# Mutating a helical minibinder against an HxlR family regulator

The target was an HxlR family transcriptional regulator from Burkholderiaceae, possibly one domain of the full protein.

Target sequence: MLHGIMTTNASDPRTCSIASTLSLIGEKWTILILRDVFHGVTRFDDFLRRLECSPAVLSARLRTLTDAGLLRKVGYREPGERERFEYRPTRAAVDLLPVLVGLMQWGDCHMAPDGGPVEIRSRANGKLVRAALVDEDGAEVSPRDMQVIPVQKRAGG

Starting binder, 88 residues: DEEEDERFEEDAEELKALIEMFKYEFENNPDNISEEARELFERLAELYEENPDDREAIDEMFDMFDELIDLFAEHYDRAEEEEFRRRR

Computed backbone of the complex, before any changes:
Amino acid sequence: MLHGIMTTNASDPRTCSIASTLSLIGEKWTILILRDVFHGVTRFDDFLRRLECSPAVLSARLRTLTDAGLLRKVGYREPGERERFEYRPTRAAVDLLPVLVGLMQWGDCHMAPDGGPVEIRSRANGKLVRAALVDEDGAEVSPRDMQVIPVQKRAGG
Amino acid sequence: DEEEDERFEEDAEELKALIEMFKYEFENNPDNISEEARELFERLAELYEENPDDREAIDEMFDMFDELIDLFAEHYDRAEEEEFRRRR
């Protein structure tokens, strides 16, 4: 009975949440589009000017992000103007900000000998912002103290 | 009037930029372009040459670009899938 032994278990790498996320955003251009969305870029031609990808690649990646619910294509019309379409982030996309900041931090540290070109700062107090591991109380956790523990089997899953 | 002129000029610049960027793709990456997308872009480029200052034509051309973007996405995904399968 081959189908009986093919049930998902906690250690199966094909079911891990990271792998699922990468099936959606695991391409370079998808991440760079999200970066530019968080810089306030909303229009197709602005994405093209900022990115070095072709119109075909950009079209495909924007469609993927929209179909997956990370962007929404929003119609916008001022009185007496044509309808314009913009790509805006959803809450799901905003939840990826710590990942993007983490990518930037790693790149600045390991690939930018003179430091990175951009800083992230709090609007409230101007202080530098960085991505970190925190526990349920908000205390920072050292990577060497982190452990991965499988979650027990769930009935409705 | 001054605000309306700025909006028109902005739309015209956006349209020109889009046409130039897609024309570059057409000329340098023809395999990324379906026949349907090619025909649509050709009609769009003709409309632009004939009606560069017509607000209604500009609106129509942006509608055609929305369709063109969808056509590019559909075709590119198919072509990329085929290339990936061949390289395995």
């Amino acid at each position: 009975m081959l189908h009986g032994i093919m049930t998902t278990n906690a250690s199966d790498p094909r079911t891990c949440s990271i792998a699922s996320t990468l099936s959606l955003i695991g391409e370079k251009w998808t991440i760079l589009i999200l970066r530019d969305v968080f810089h306030g870029v909303t229009r197709f031609d602005d994405f093209l000017r900022r990115l070095e990808c072709s119109p075909a690649v950009l079209s495909a990646r924007l469609r993927t992000l929209t179909d997956a619910g990370l962007l929404r294509k929003v119609g916008y019309r001022e009185p007496g103007e044509r309808e314009r379409f913009e790509y805006r982030p959803t809450r799901a996309a905003v939840d990826l900000l710590p990942v993007l900041v983490g990518l930037m931090q790693w790149g600045d540290c390991h690939m930018a000998p003179d430091g990175g070109p951009v800083e992230i700062r709090s609007r409230a107090n101007g202080k530098l912002v960085r991505a970190a591991l925190v526990d349920e109380d908000g205390a920072e956790v050292s990577p060497r103290d982190m452990q991965v523990i499988p979650v027990q089997k769930r009935a409705g899953g | 009037d001054e605000e309306e002129d700025e909006r028109f000029e902005e739309d015209a610049e956006e349209l020109k930029a889009l046409i130039e960027m897609f024309k570059y793709e057409f000329e340098n990456n023809p395999d990324n372009i379906s026949e349907e997308a090619r025909e649509l872009f050709e009609r769009l480029a003709e409309l632009y040459e004939e009606n560069p200052d017509d607000r209604e034509a500009i609106d129509e051309m942006f509608d055609m670009f929305d369709e063109l973007i969808d056509l590019f996405a559909e075709h590119y995904d198919r072509a990329e899938e085929e290339e990936f399968r061949r390289r395995r």

The modelled site combined a helical surface, including target F44, L48, P55, A56 and A60, with an arginine-rich rim that included R43, R63, R82 and R84. The binder faced it mainly with its first and third helices. Every structure and binding outcome here was computed, not measured. Each round mutated the running best and was compared with it.

## Round 1: E10A and F72V

E10A and F72V together increased predicted affinity. In the binder's first helix, A10 gave up a salt bridge to target R84, while in the third, the smaller V72 kept the phenylalanine's contact with target A56. Neither mutation could be credited alone, and both entered the running best.

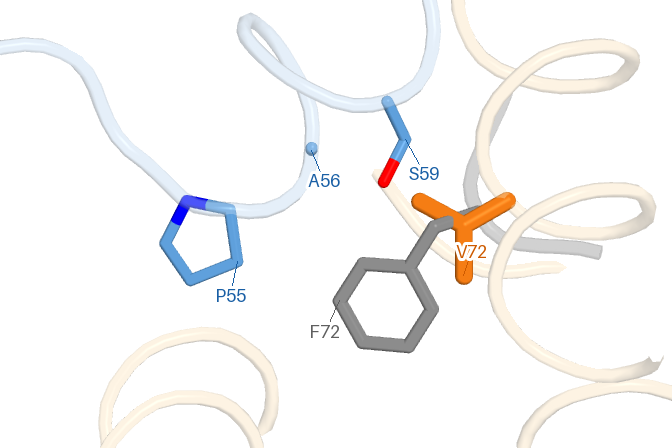
F72V near target P55, A56 and S59, with the old side chain gray, the new one orange and target residues blue. These views use one predicted model apiece and draw its polar contacts as dashes; the discussion ignores those that don't recur across predictions.

## Round 2: A73S and E74D

A73S with E74D reduced predicted binding. In the third helix, binder A73 had nestled against target S59, A60 and R63, and binder E74 had paired with that arginine. The mutant could not be placed reliably, so added polarity and shorter reach remained only possible explanations. Both were dropped.

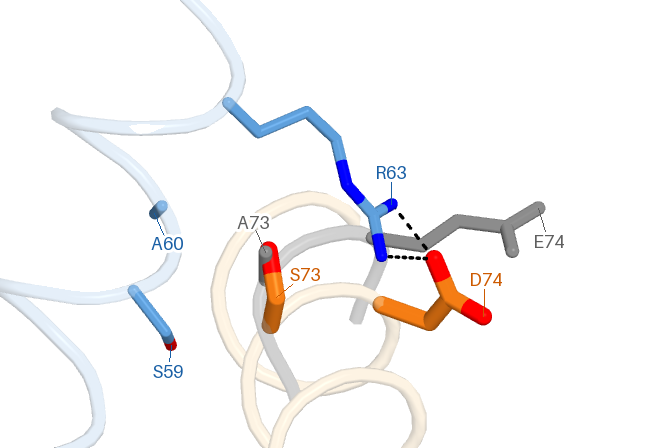
A73S and E74D beside target S59, A60 and R63.

## Round 3: E25H

E25H brought a predicted loss and was discarded. The binder's glutamate, in the first helix, had rested against target P55. A rigid ring may have fitted poorly there, but no trustworthy arrangement emerged to show it.

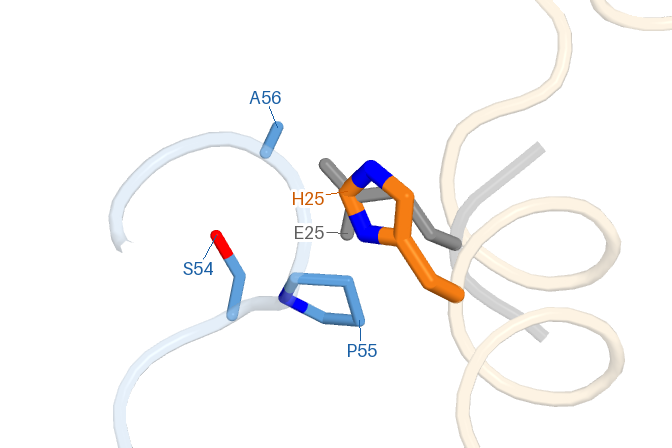
E25H with target S54, P55 and A56.

## Round 4: D59E

D59E left predicted binding unchanged and was not kept. Both acids leaned on target R82 from the binder's third helix, suggesting that this long, flexible partner accommodated either length.

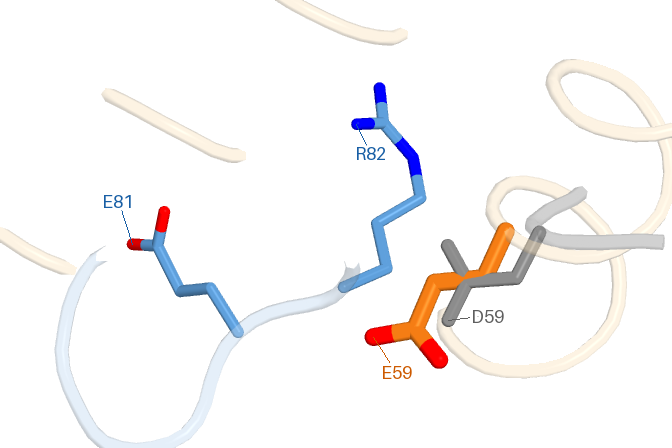
D59E near target E81 and R82.

## Round 5: L18N

L18N made no clear difference to predicted affinity. The first-helix leucine had lain against target F44, whereas asparagine only grazed F44 and D45. Binder F65 newly met target F44, perhaps compensating. Leucine stayed.

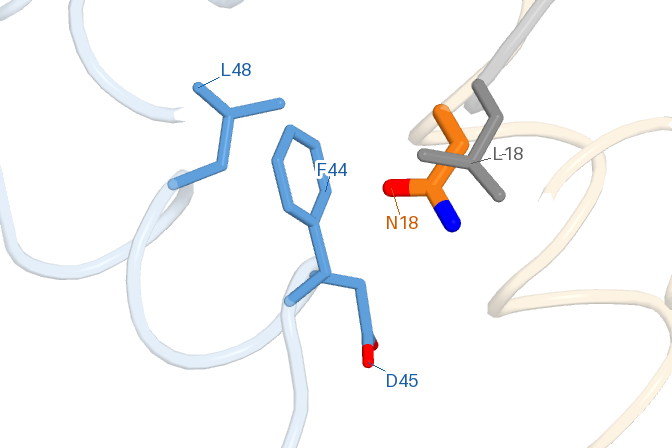
L18N alongside target F44, D45 and L48.

## Round 6: A17F

A17F produced a large predicted gain. The alanine, in the binder's first helix, had made no lasting contact, but phenylalanine reached target D45, L48 and R49. The ring probably filled vacant space, covering the leucine and the nonpolar stems of its charged neighbours. Contacts shifted elsewhere too, including the loss of binder E74's salt bridge to target R63. This became the running best.

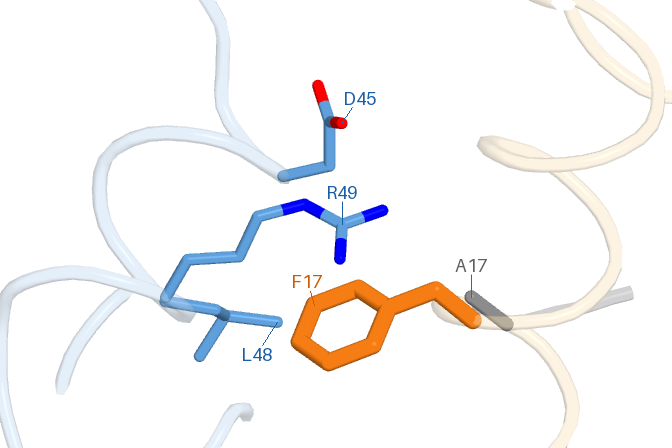
A17F among target D45, L48 and R49.

## Round 7: M21R and F62L

With M21R and F62L, predicted binding held steady. In the first helix, binder R21 kept methionine's contact with target L48, lost target P55 and hydrogen-bonded to the backbone of target C53. In the third, leucine touched target R82 where phenylalanine had touched R84. These looked like even trades, and neither was retained.

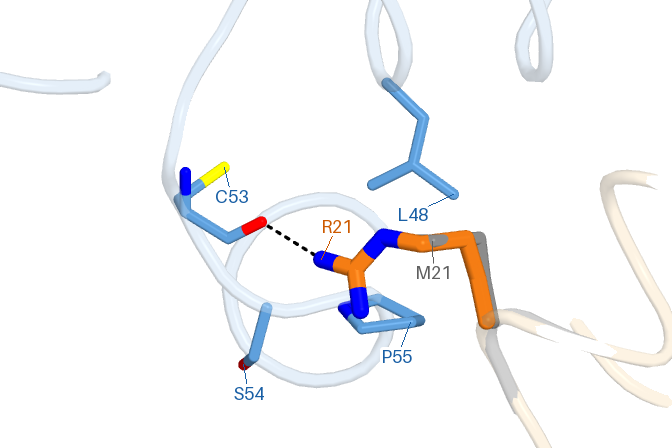
M21R with target L48, C53, S54 and P55.

## Round 8: E14F and V72E

E14F with V72E was strongly disfavored by the calculation, and both were rejected. Binder E14, in the first helix, had formed salt bridges with target R43 and R84, despite lying near target D45. Binder V72 had sat against target A56 and S59. Removing a paired charge or burying a new one could each have been costly, but the mutant's placement was too uncertain to tell.

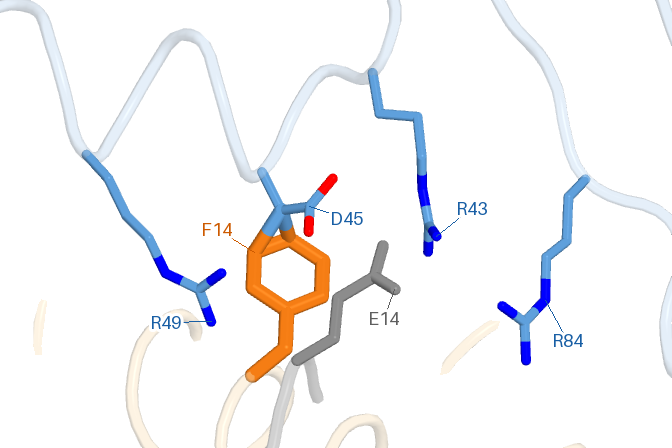
E14F near target R43, D45, R49 and R84.

## Round 9: Y76T

Y76T had no clear effect on predicted binding and was set aside. The third-helix tyrosine had spanned target A56, V57 and A60, while threonine reached only A60. The ring's broader coverage apparently was not essential.

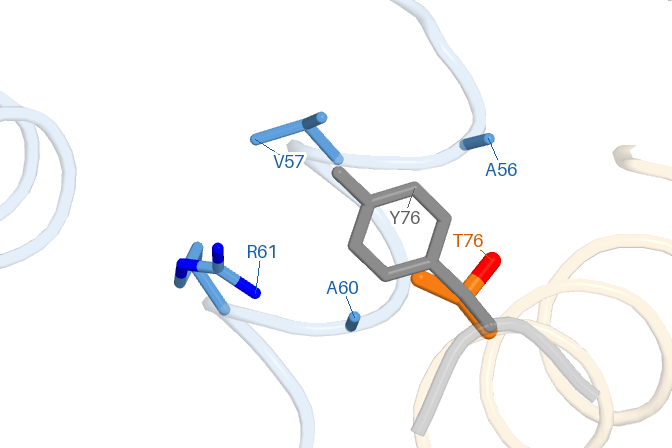
Y76T facing target A56, V57, A60 and R61.

## Round 10: V72H

The V72H design was predicted to bind more weakly, so valine remained. Histidine kept the contact with target A56 but exchanged target S59 for P55, and binder E14 lost its salt bridge to target R84. A larger, more polar group may have unsettled a close fit.

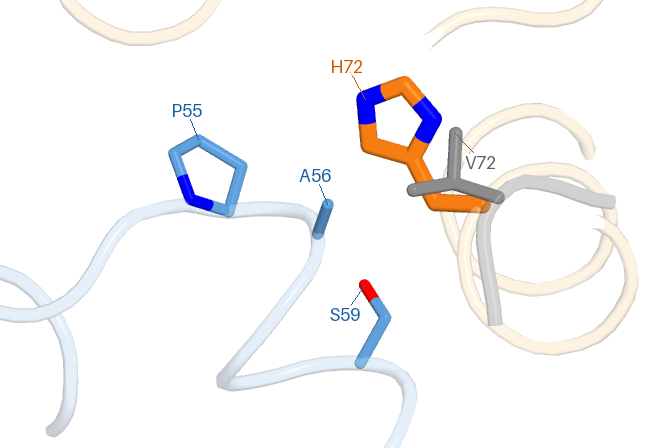
V72H beside target P55, A56 and S59.

## Round 11: F62L

F62L alone left predicted affinity about where it was. The binder's contact again moved from target R84 to R82, and nearby salt bridges rearranged. Either hydrophobic side chain seemed able to lean on an arginine, and phenylalanine stayed.

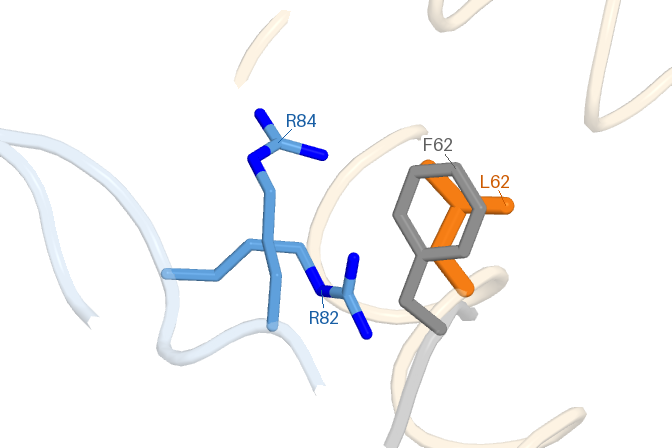
F62L with target R82 and R84.

## Round 12: Y76Q

Y76Q decreased predicted affinity and was dropped. Glutamine lost target A56 and V57 and kept A60, just as threonine had, so those contacts did not explain the different outcomes. Binder E25 also slipped away from target A56, a possible contributor.

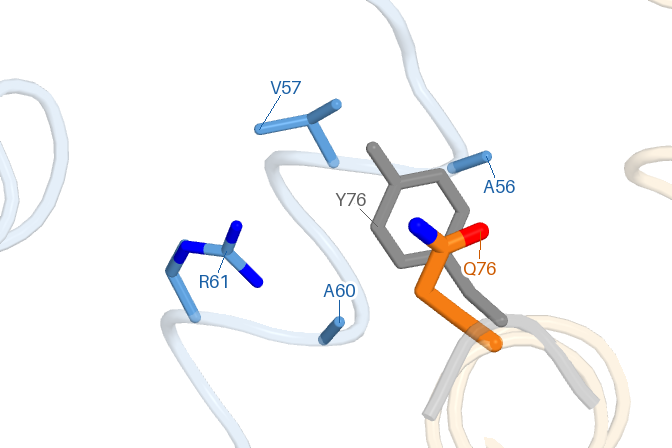
Y76Q near target A56, V57, A60 and R61.

## Round 13: D77L

D77L improved predicted binding. The aspartate, in the binder's third helix, had only brushed target A60 and R63, whereas leucine settled against both. A nonpolar group plausibly suited the alanine's methyl and the arginine's carbon chain better than a loosely engaged acid. Binder E25 also gained a hydrogen bond to target S54. The mutation joined the running best.

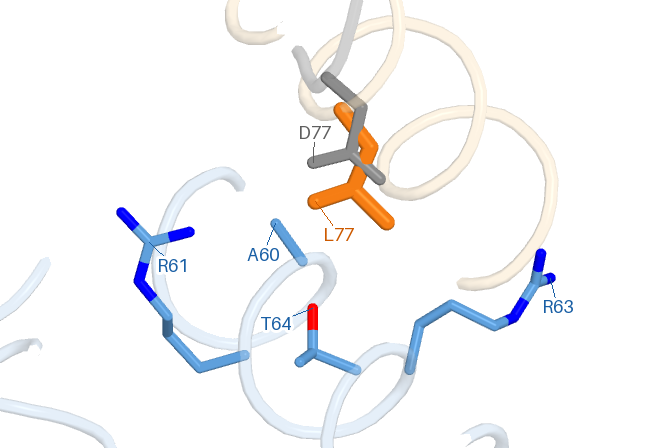
D77L among target A60, R61, R63 and T64.

## Round 14: M21R

M21R, now on its own, gave neither a predicted gain nor a loss. Arginine preserved methionine's contact with target L48 and added hydrogen bonds to the backbone of target L48 and C53. The cost of taking a charge out of water may have offset them. Methionine was retained.

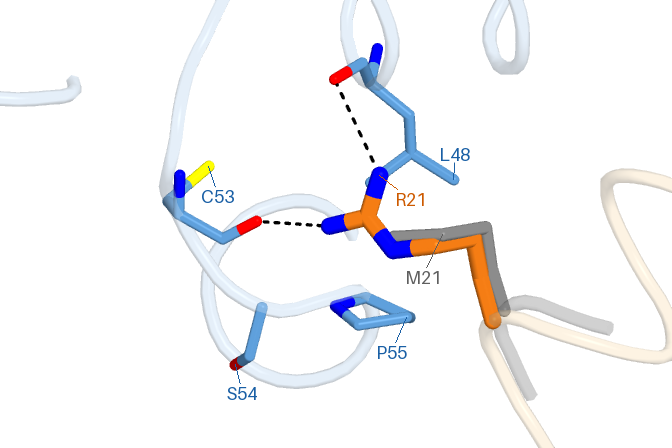
M21R beside target L48, C53, S54 and P55.

## Round 15: Y76T

Repeated beside binder L77, Y76T left predicted binding unchanged. Threonine again held target A60 while releasing A56 and V57, and binder E25 lost its hydrogen bond to target S54. The smaller residue was tolerated but not adopted.

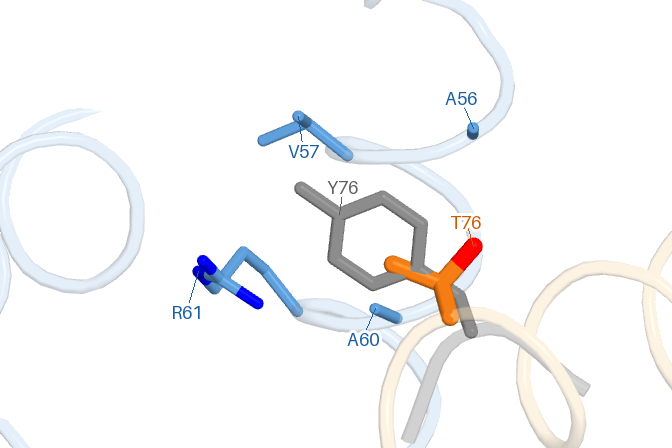
Y76T with target A56, V57, A60 and R61.

## Round 16: F62L

In this background, F62L was neutral in the calculation and was not kept. Leucine once more met target R82 instead of R84. Binder D66 gained a salt bridge to target R82 while binder R55 lost one to target E81, suggesting that this loop offered interchangeable contacts.

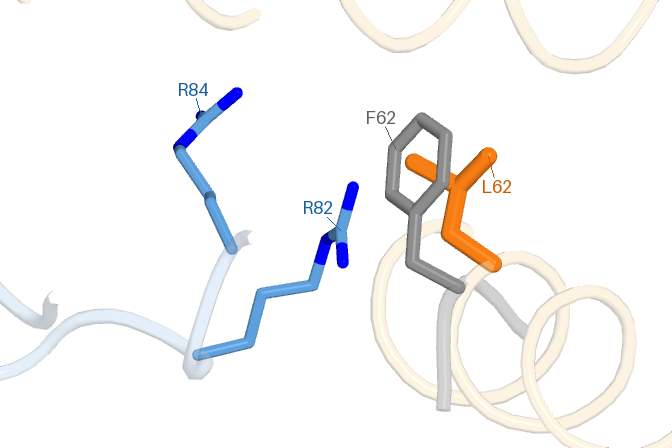
F62L near target R82 and R84.

## The resulting design

The best design overall came from round 13 and carried E10A, A17F, F72V and D77L. It was predicted to bind far more tightly than the start, with a confidently modelled interface.

Final sequence: DEEEDERFEADAEELKFLIEMFKYEFENNPDNISEEARELFERLAELYEENPDDREAIDEMFDMFDELIDLVAEHYLRAEEEEFRRRR

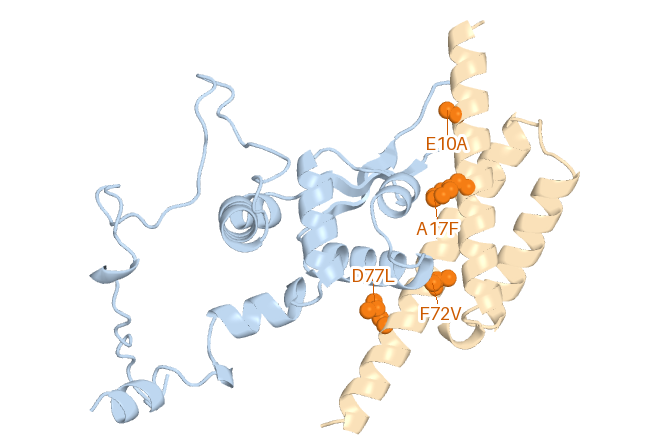
The whole final complex, target pale blue and binder pale orange, with side chains that differ from the start as orange spheres.

## What the target wants

The predictions favored hydrophobic side chains where the binder had barely engaged the target's helices: an aromatic ring at binder 17, against target D45, L48 and R49, and leucine at binder 77, against target A60 and R63. Between them, binder F22 and I69 covered target F44, although neither was varied. Compact, nonpolar valine suited binder 72, beside target A56 and S59.

Around this core, the models placed binder acids against target arginines, notably E14 with R43 and R84, and E80 with R61. Binder positions 18, 21, 59 and 62 tolerated the alternatives tried, and 76 accepted tyrosine or threonine, but extra hydrogen bonds from 21 brought no predicted benefit.

The calculations argued against histidine at binder 25 or 72 and glutamine at 76. They also disfavored A73S with E74D and, most strongly, E14F with V72E, though only as pairs.